# Changes to a minibinder against a MaoC-like domain-containing protein

The target is a MaoC-like domain-containing protein from Actinomycetota.

Target sequence: MTAQVAYADVEPGTELPSRSFPVDRARLVRYAGASGDFNPIHWNERFAKDVGLPDVIAHGMFTMAEAARVVTDWTGDPGALVEYGVRFTKPVVVPDDEEGAVIEVAAKVAKKLDDEERTVQIDLTVTSAGTKVLGMSRAVVRLA

Starting binder sequence: RHLIITIELGGGLYVRFKFDNADVSFVFDKLQRLFAPINFLRLSPEEKEARLRAAAKSLNASFRKTDDGIIIIEFRD

The predicted pose of the binder on its target:
């Protein structure tokens, strides 16, 4: 593991660099193909509205994976992430226009968990259009 | 190294996926396929559990429930 962040250098309240992840309808089509998740709520506006959604929505797993990048970019090592959990709360609604939607991710060190293992808890705040789209978003990372 | 992914599926149902020797970039593809069926998230908690048990069996992963009702699915590859 490359030492990007040292355990001794962080404290509760340390903020990670925030990230914004744009997503448009074309990105959802590419993700559906790459992932094999062809649920029509992610590409068929008529179907999404028929099942009670306001419009086409991003895949929950897409949102979860993009949000994790705030943590893995910070550590510089995806292997440093040892736990990651979310609750899916509200969908990321992706309109059929050039702007699409943006997933906004902020994160901070909530607490230091284990001095011997050098683990910390990171709390993430994940929103789109001012709405929290992942709840209880937490990561545990092992630092240098 | 082990990786644990936890998802709250609604209705108080929690599932933990445990992976040996995997990092986060590889496990999301595997998890995608579990949630790809239309209407999974709209199922009752009982139906979600039955679906996860069947999926674990088909993927040759272990399935258990804790005393607190948390579903544990473990991939040992």

Binding was never measured, and every structure and outcome described here is a computational prediction.

## F28Y/I38L

Taken on its own, the F28Y/I38L pair appeared to disfavor predicted binding relative to the parent, the best design so far. On the binder's first helix, Phe28 had rested against target Met61, Met64, Ala65 and Tyr84. Tyr28 lost Met64, perhaps because its hydroxyl suited this apolar patch poorly. In the following loop, Leu38 gave up the contacts Ile38 had made with target Asn39 and Pro40, so either change could have been responsible.

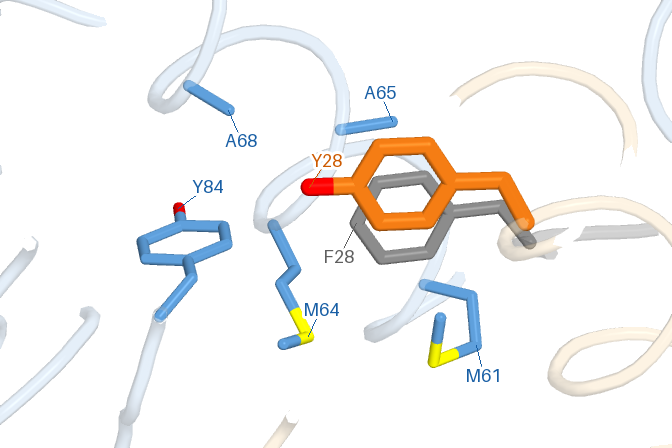
F28Y beside target Met61, Met64, Ala65, Ala68 and Tyr84, with the old side chain in gray, the new one in orange and target residues in blue. Each close-up shows one of several predicted models, with close polar atoms joined by dashes; the text counts only contacts that most of the models share.

## I5P/R42Y

Introducing I5P/R42Y sharply decreased predicted affinity, and the mutant could not be placed reliably. Binder Ile5 had touched target Tyr84 from the first strand, whose backbone paired with a target strand. Proline lacks an amide hydrogen and distorts strands, making it a likelier cause than the replacement of loop residue Arg42, which had only grazed target Val51.

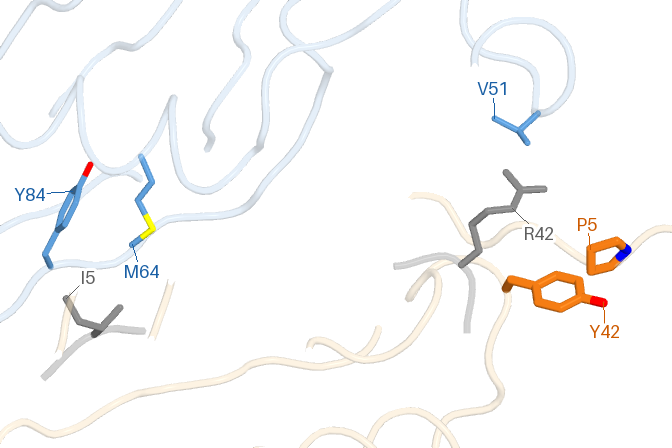
I5P/R42Y laid onto the parent's pose, with target Val51, Met64 and Tyr84.

## F28L/Q32G

Carrying F28L/Q32G, the binder was predicted to bind about as well as the parent, which was retained. Leu28 kept the target contacts of Phe28, suggesting that an aliphatic side chain could stand in for the ring. One helical turn along, Gly32 lost the hydrogen bond from Gln32 to target Tyr31 and its packing against Tyr31, Ser35 and Met61, at no evident net cost.

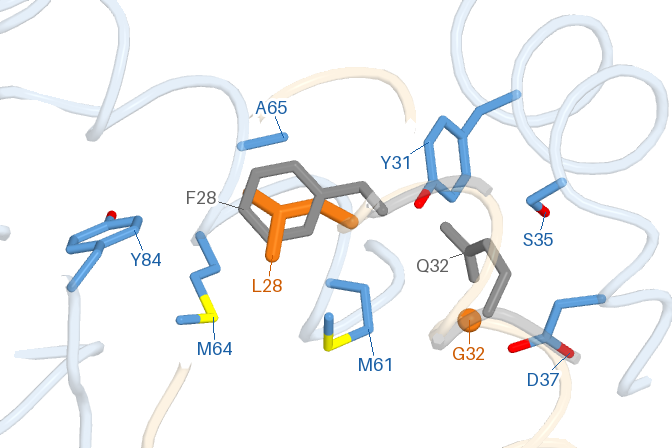
F28L/Q32G with target Tyr31, Ser35, Asp37, Met61, Met64, Ala65 and Tyr84.

## V24L/N39D

With V24L/N39D in place, affinity was expected to hold steady, and the parent stayed. Early in the binder's first helix, the longer Leu24 reached target Pro78 as well as Leu81, while binder Ile4 lost touch with target Glu83. Binder loop residue 39 merely brushed target Asn39, whether it was asparagine or aspartate.

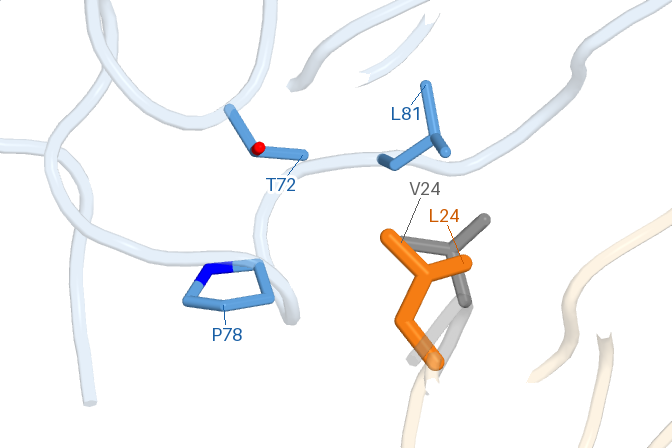
V24L with target Thr72, Pro78 and Leu81.

## I5F/I7H

The I5F/I7H pair appeared to strongly disfavor predicted binding, leaving no trustworthy model of the complex. In the binder's first strand, Ile5 had lain against target Tyr84, and Ile7 against Met64 and Phe88. Branched aliphatic residues suit both strands and oily surfaces, so a bulkier ring at 5 or a polar one at 7 may have spoiled the fit.

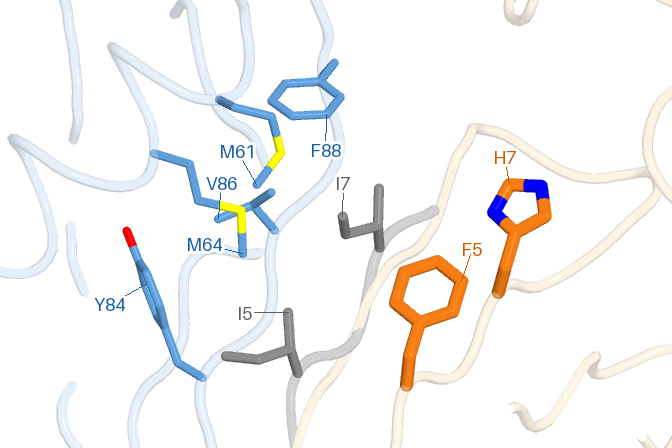
I5F/I7H laid onto the parent's pose, with target Met61, Met64, Tyr84, Val86 and Phe88.

## I4P/R42H

Introducing I4P/R42H decreased predicted affinity, and the binder adopted a different pose. Its Ile4 had formed backbone hydrogen bonds with target Val82 and Tyr84 and touched Glu83, whereas Pro4 held no lasting contact. Proline cannot donate a backbone hydrogen bond, which probably undermined the strand pairing. Binder His42, like the arginine before it, only skimmed target Val51.

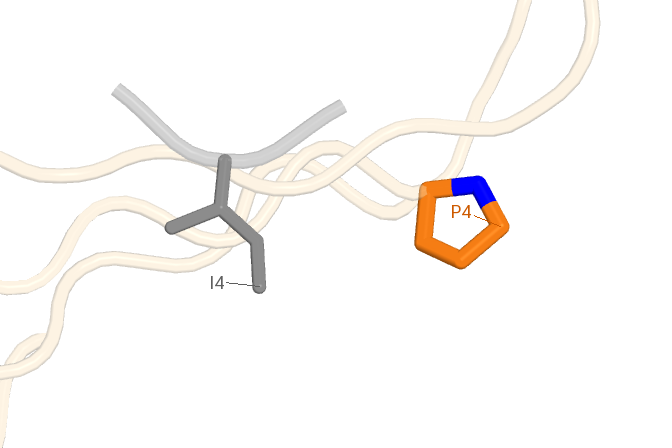
I4P, with the parent laid onto the mutant's pose and no target residue near enough to draw.

## F28W/L31A

Carrying F28W/L31A, the binder was predicted to bind far worse than the parent, and its position on the target was uncertain. Binder Phe28 and Leu31 had both met target Met61 from the same helical face. Tryptophan added bulk while alanine removed hydrophobic surface, and this mutant alone could not show which mattered.

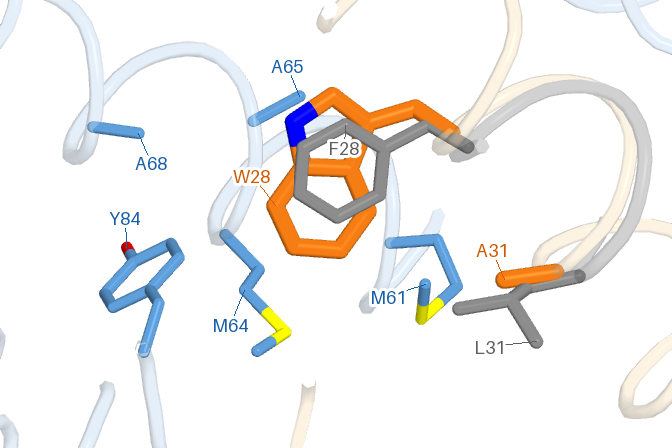
F28W/L31A with target Met61, Met64, Ala65, Ala68 and Tyr84.

## I7V/G10M

With I7V/G10M, affinity was expected to rise, and this mutant became the parent. Binder Val7, smaller but still branched, preserved the contacts with target Met64 and Phe88. In the adjoining loop, Met10 reached Phe88, where glycine had made no steady contact.

Binder Glu8 also gained a backbone hydrogen bond to target Phe88, Leu9 settled against that ring, and Leu41 met target Ile41. Longer strand pairing and fuller cover of Phe88 plausibly explained the gain, though neither change was tested alone.

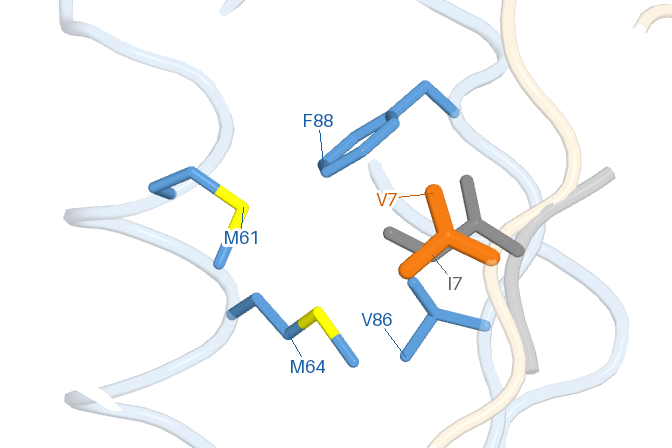
I7V with target Met61, Met64, Val86 and Phe88.

## V24S/A36Q

Taken together, V24S and A36Q appeared to disfavor predicted binding. Binder Val24, which in this parent contacted target Pro78 and Leu81, became a small polar residue that hardly reached them. Further along the helix, Gln36 kept alanine's contact with target Asp37 and hydrogen-bonded to the Gly36 backbone, while binder Arg1 gained a salt bridge to target Asp77. These polar gains may not have repaid the lost hydrophobic packing.

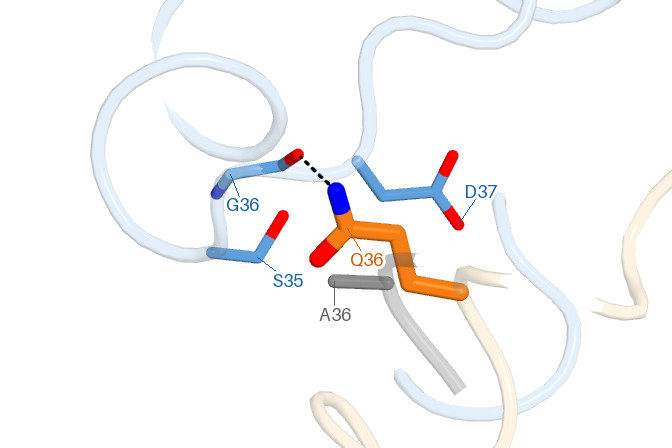
A36Q with target Ser35, Gly36 and Asp37.

## V7Y/E8D

Introducing V7Y/E8D greatly decreased predicted affinity and put the binder in another pose. Its Val7 had sat against target Met64 and Phe88, while Glu8 had paired with the backbone of Val86 and Phe88 and touched Arg87. Neither replacement kept a steady contact. Tyrosine may have been too large for the site, and aspartate is a poor strand former.

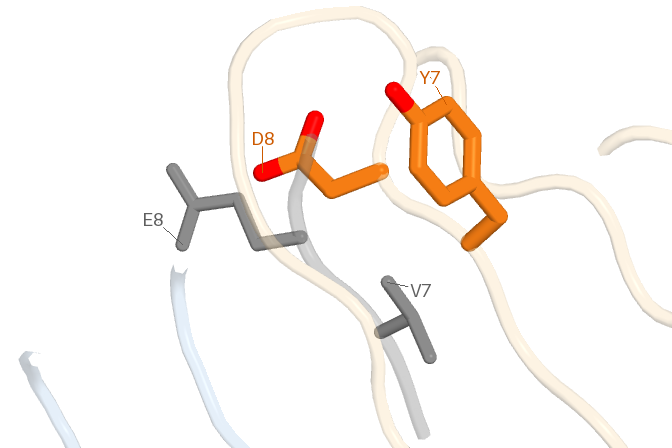
V7Y/E8D, with the parent laid onto the mutant's pose and no target residue near enough to draw.

## V7R/F35V

Carrying V7R/F35V, the binder was predicted to bind much worse than the parent, with no dependable placement. The first change put a long, charged side chain where binder Val7 had met target Met64 and Phe88. The second removed the helix's Phe35 ring from target Met61. Like the histidine and tyrosine mutants, this one suggested that position 7 preferred a compact apolar residue, although each carried a second change.

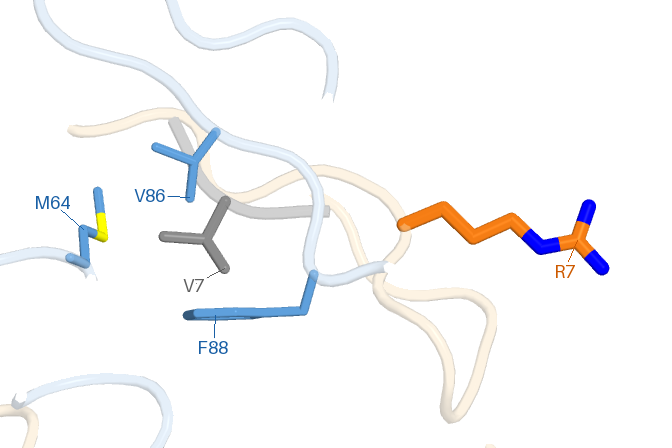
V7R laid onto the parent's pose, with target Met64, Val86 and Phe88.

## F28W/P45N

With F28W/P45N, affinity was expected to rise, and the mutant took over as parent. Binder Phe28 had been contacting target Met64, Ala65, Ala68 and Tyr84, and the broader Trp28 added Met61. Position 45, in the second helix, made no steady contact before or after. Binder Asn39 gained hydrogen bonds to target Asp37 and Asn39, while binder Val24 and Leu41 lost target Leu81 and Ile41, respectively.

Better filling of the apolar patch was a plausible explanation. It also cast suspicion on L31A in the earlier tryptophan mutant, though the parents differed.

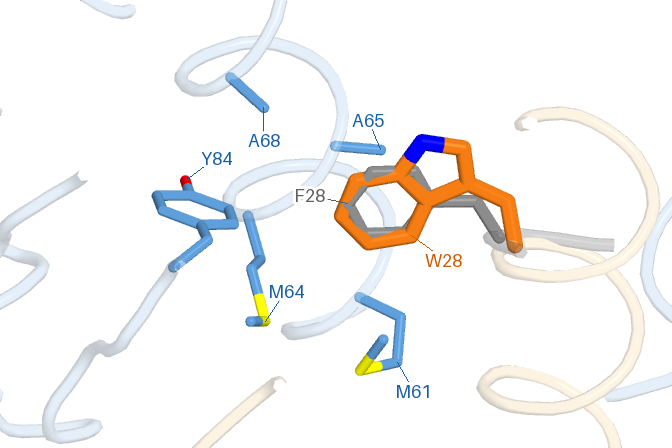
F28W with target Met61, Met64, Ala65, Ala68 and Tyr84.

## S25P/N39S

The S25P/N39S pair appeared to strongly favor predicted binding and was carried forward as the parent. Binder position 25, in the first helix, had no steady contact as serine or proline. In the loop, Ser39 kept asparagine's hydrogen bond to target Asp37 and the backbone bond to Asn39, but exchanged a bond to His42 for another to Asn39. Its short hydroxyl side chain may have fitted this polar spot more closely.

The pose also shifted. Binder Leu3 and Ile4 lost their hold around target Leu81 and Val82, while Gly11 and Gly12 hydrogen-bonded through their backbones to target Arg87, and Leu13 paired with Phe88. The local contacts did not explain this rearrangement, and neither change could be credited alone.

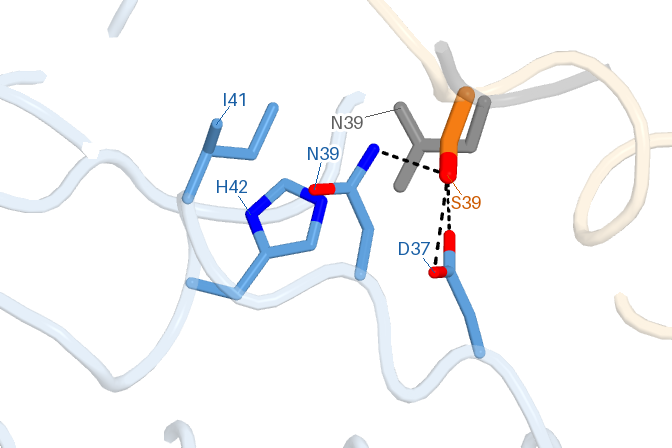
N39S with target Asp37, Asn39, Ile41 and His42.

## I5V/F35G

Introducing I5V/F35G greatly decreased predicted affinity. Binder Val5 reached target Met64, where Ile5 had no steady contact in this parent, but Gly35 only grazed the Met61 that Phe35 had covered. The pose shifted, returning binder Leu3 to the target and breaking the bonds from residues 11 to 13 to target Arg87 and Phe88. Glycine both removed a hydrophobic ring and may have loosened the helix.

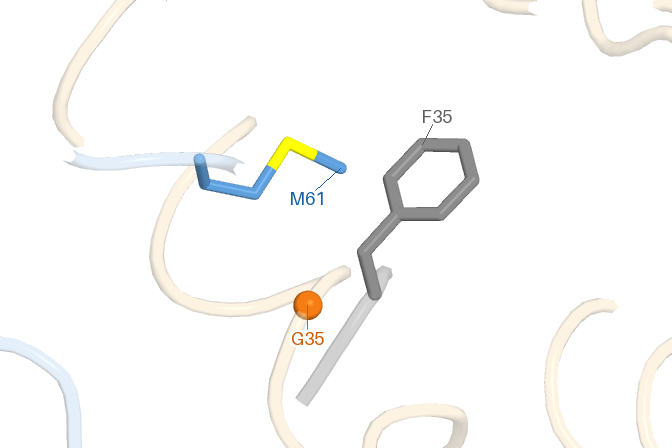
F35G with target Met61.

## Q32G/K48R

Carrying Q32G/K48R, the binder was predicted to bind worse than the parent. Binder Gln32 had leaned against target Tyr31 and Ser35, which glycine scarcely reached, although binder Trp28 picked up target Ala68. Position 48, in the second helix, made no steady contact either way. Lost packing at 32 was the likelier cause, but Q32G had been tolerated alongside F28L, so any cost seemed to depend on context.

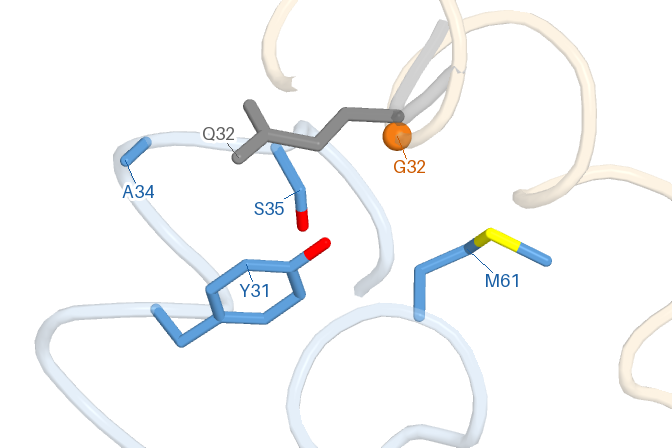
Q32G with target Tyr31, Ala34, Ser35 and Met61.

## I5V/S62E

With I5V/S62E, affinity was expected to fall, and the parent was kept. Binder Val5 came only lightly against target Met64 and Tyr84, and position 62, in the third strand, made no steady contact before or after. The contacts did not explain the decline. It was smaller than with I5V/F35G, hinting that the loss of Phe35 had mattered there.

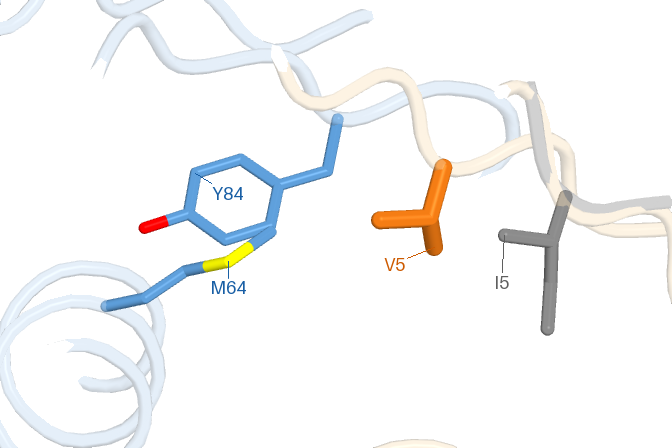
I5V, with the parent laid onto the mutant's pose, beside target Met64 and Tyr84.

## F40D/L59M

Taken as a pair, F40D/L59M appeared to strongly disfavor predicted binding. Binder loop residue Phe40 had rested against target Asn39, which Asp40 hardly touched, while position 59 in the second helix made no steady contact in either form. The pose shifted, bringing binder Arg1 and Leu3 onto the target and again breaking the bonds to its Arg87 and Phe88. Trading a broad ring for a short, charged group may have unsettled the loop.

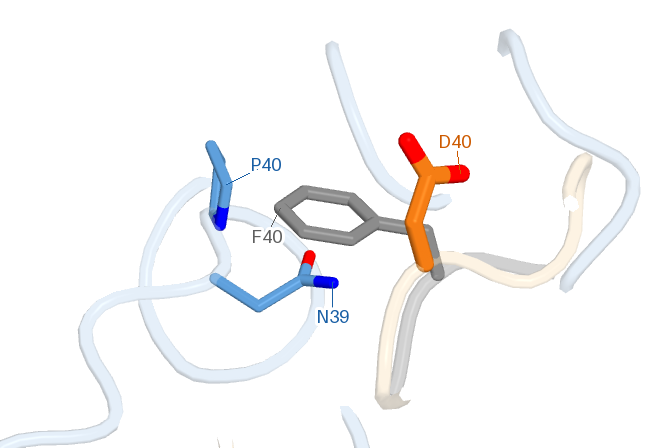
F40D with target Asn39 and Pro40.

## What the predictions favor

The best design was the S25P/N39S mutant, carrying I7V/G10M/S25P/F28W/N39S/P45N in all. It was predicted to bind far better than the starting binder, with a confidently modelled interface.

Final binder sequence: RHLIITVELMGGLYVRFKFDNADVPFVWDKLQRLFAPISFLRLSNEEKEARLRAAAKSLNASFRKTDDGIIIIEFRD

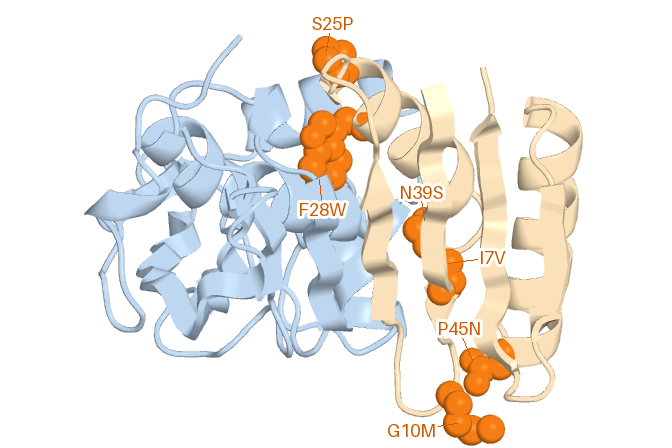
The whole final complex, with the target in pale blue, the binder in pale orange and side chains that differ from the start as orange spheres.

The predictions favored a binder strand paired with the target's exposed strand from Val82 to Phe88. The first strand initially played this role, but in the final model the second strand and its preceding loop did. Binder Leu13, Val15, Phe17 and Phe19 supplied the backbone pairing, Gly11 and Gly12 bonded to target Arg87, and Arg16 formed a salt bridge with target Glu83. Hydrophobic side chains at binder positions 13, 15 and 17 together covered target Phe88, Met64 and Tyr84, though none of these positions was varied.

Along the binder's first helix, the models favored an apolar residue at 24 against target Pro78, a large hydrophobic one such as tryptophan at 28 against Met64, Ala65 and Tyr84, and phenylalanine at 35 against Met61. They also favored keeping Leu31 and, in the final pose, Gln32. In the following loop, they favored a small hydrogen-bonding residue at 39, facing target Asp37 and Asn39, with an aromatic neighbor at 40.

The predictions argued against proline in a pairing strand, bulky or polar residues at binder position 7, and shrinking the hydrophobic side chains at 31, 35 and 40. Because every mutant carried two changes, each of these preferences remained an inference.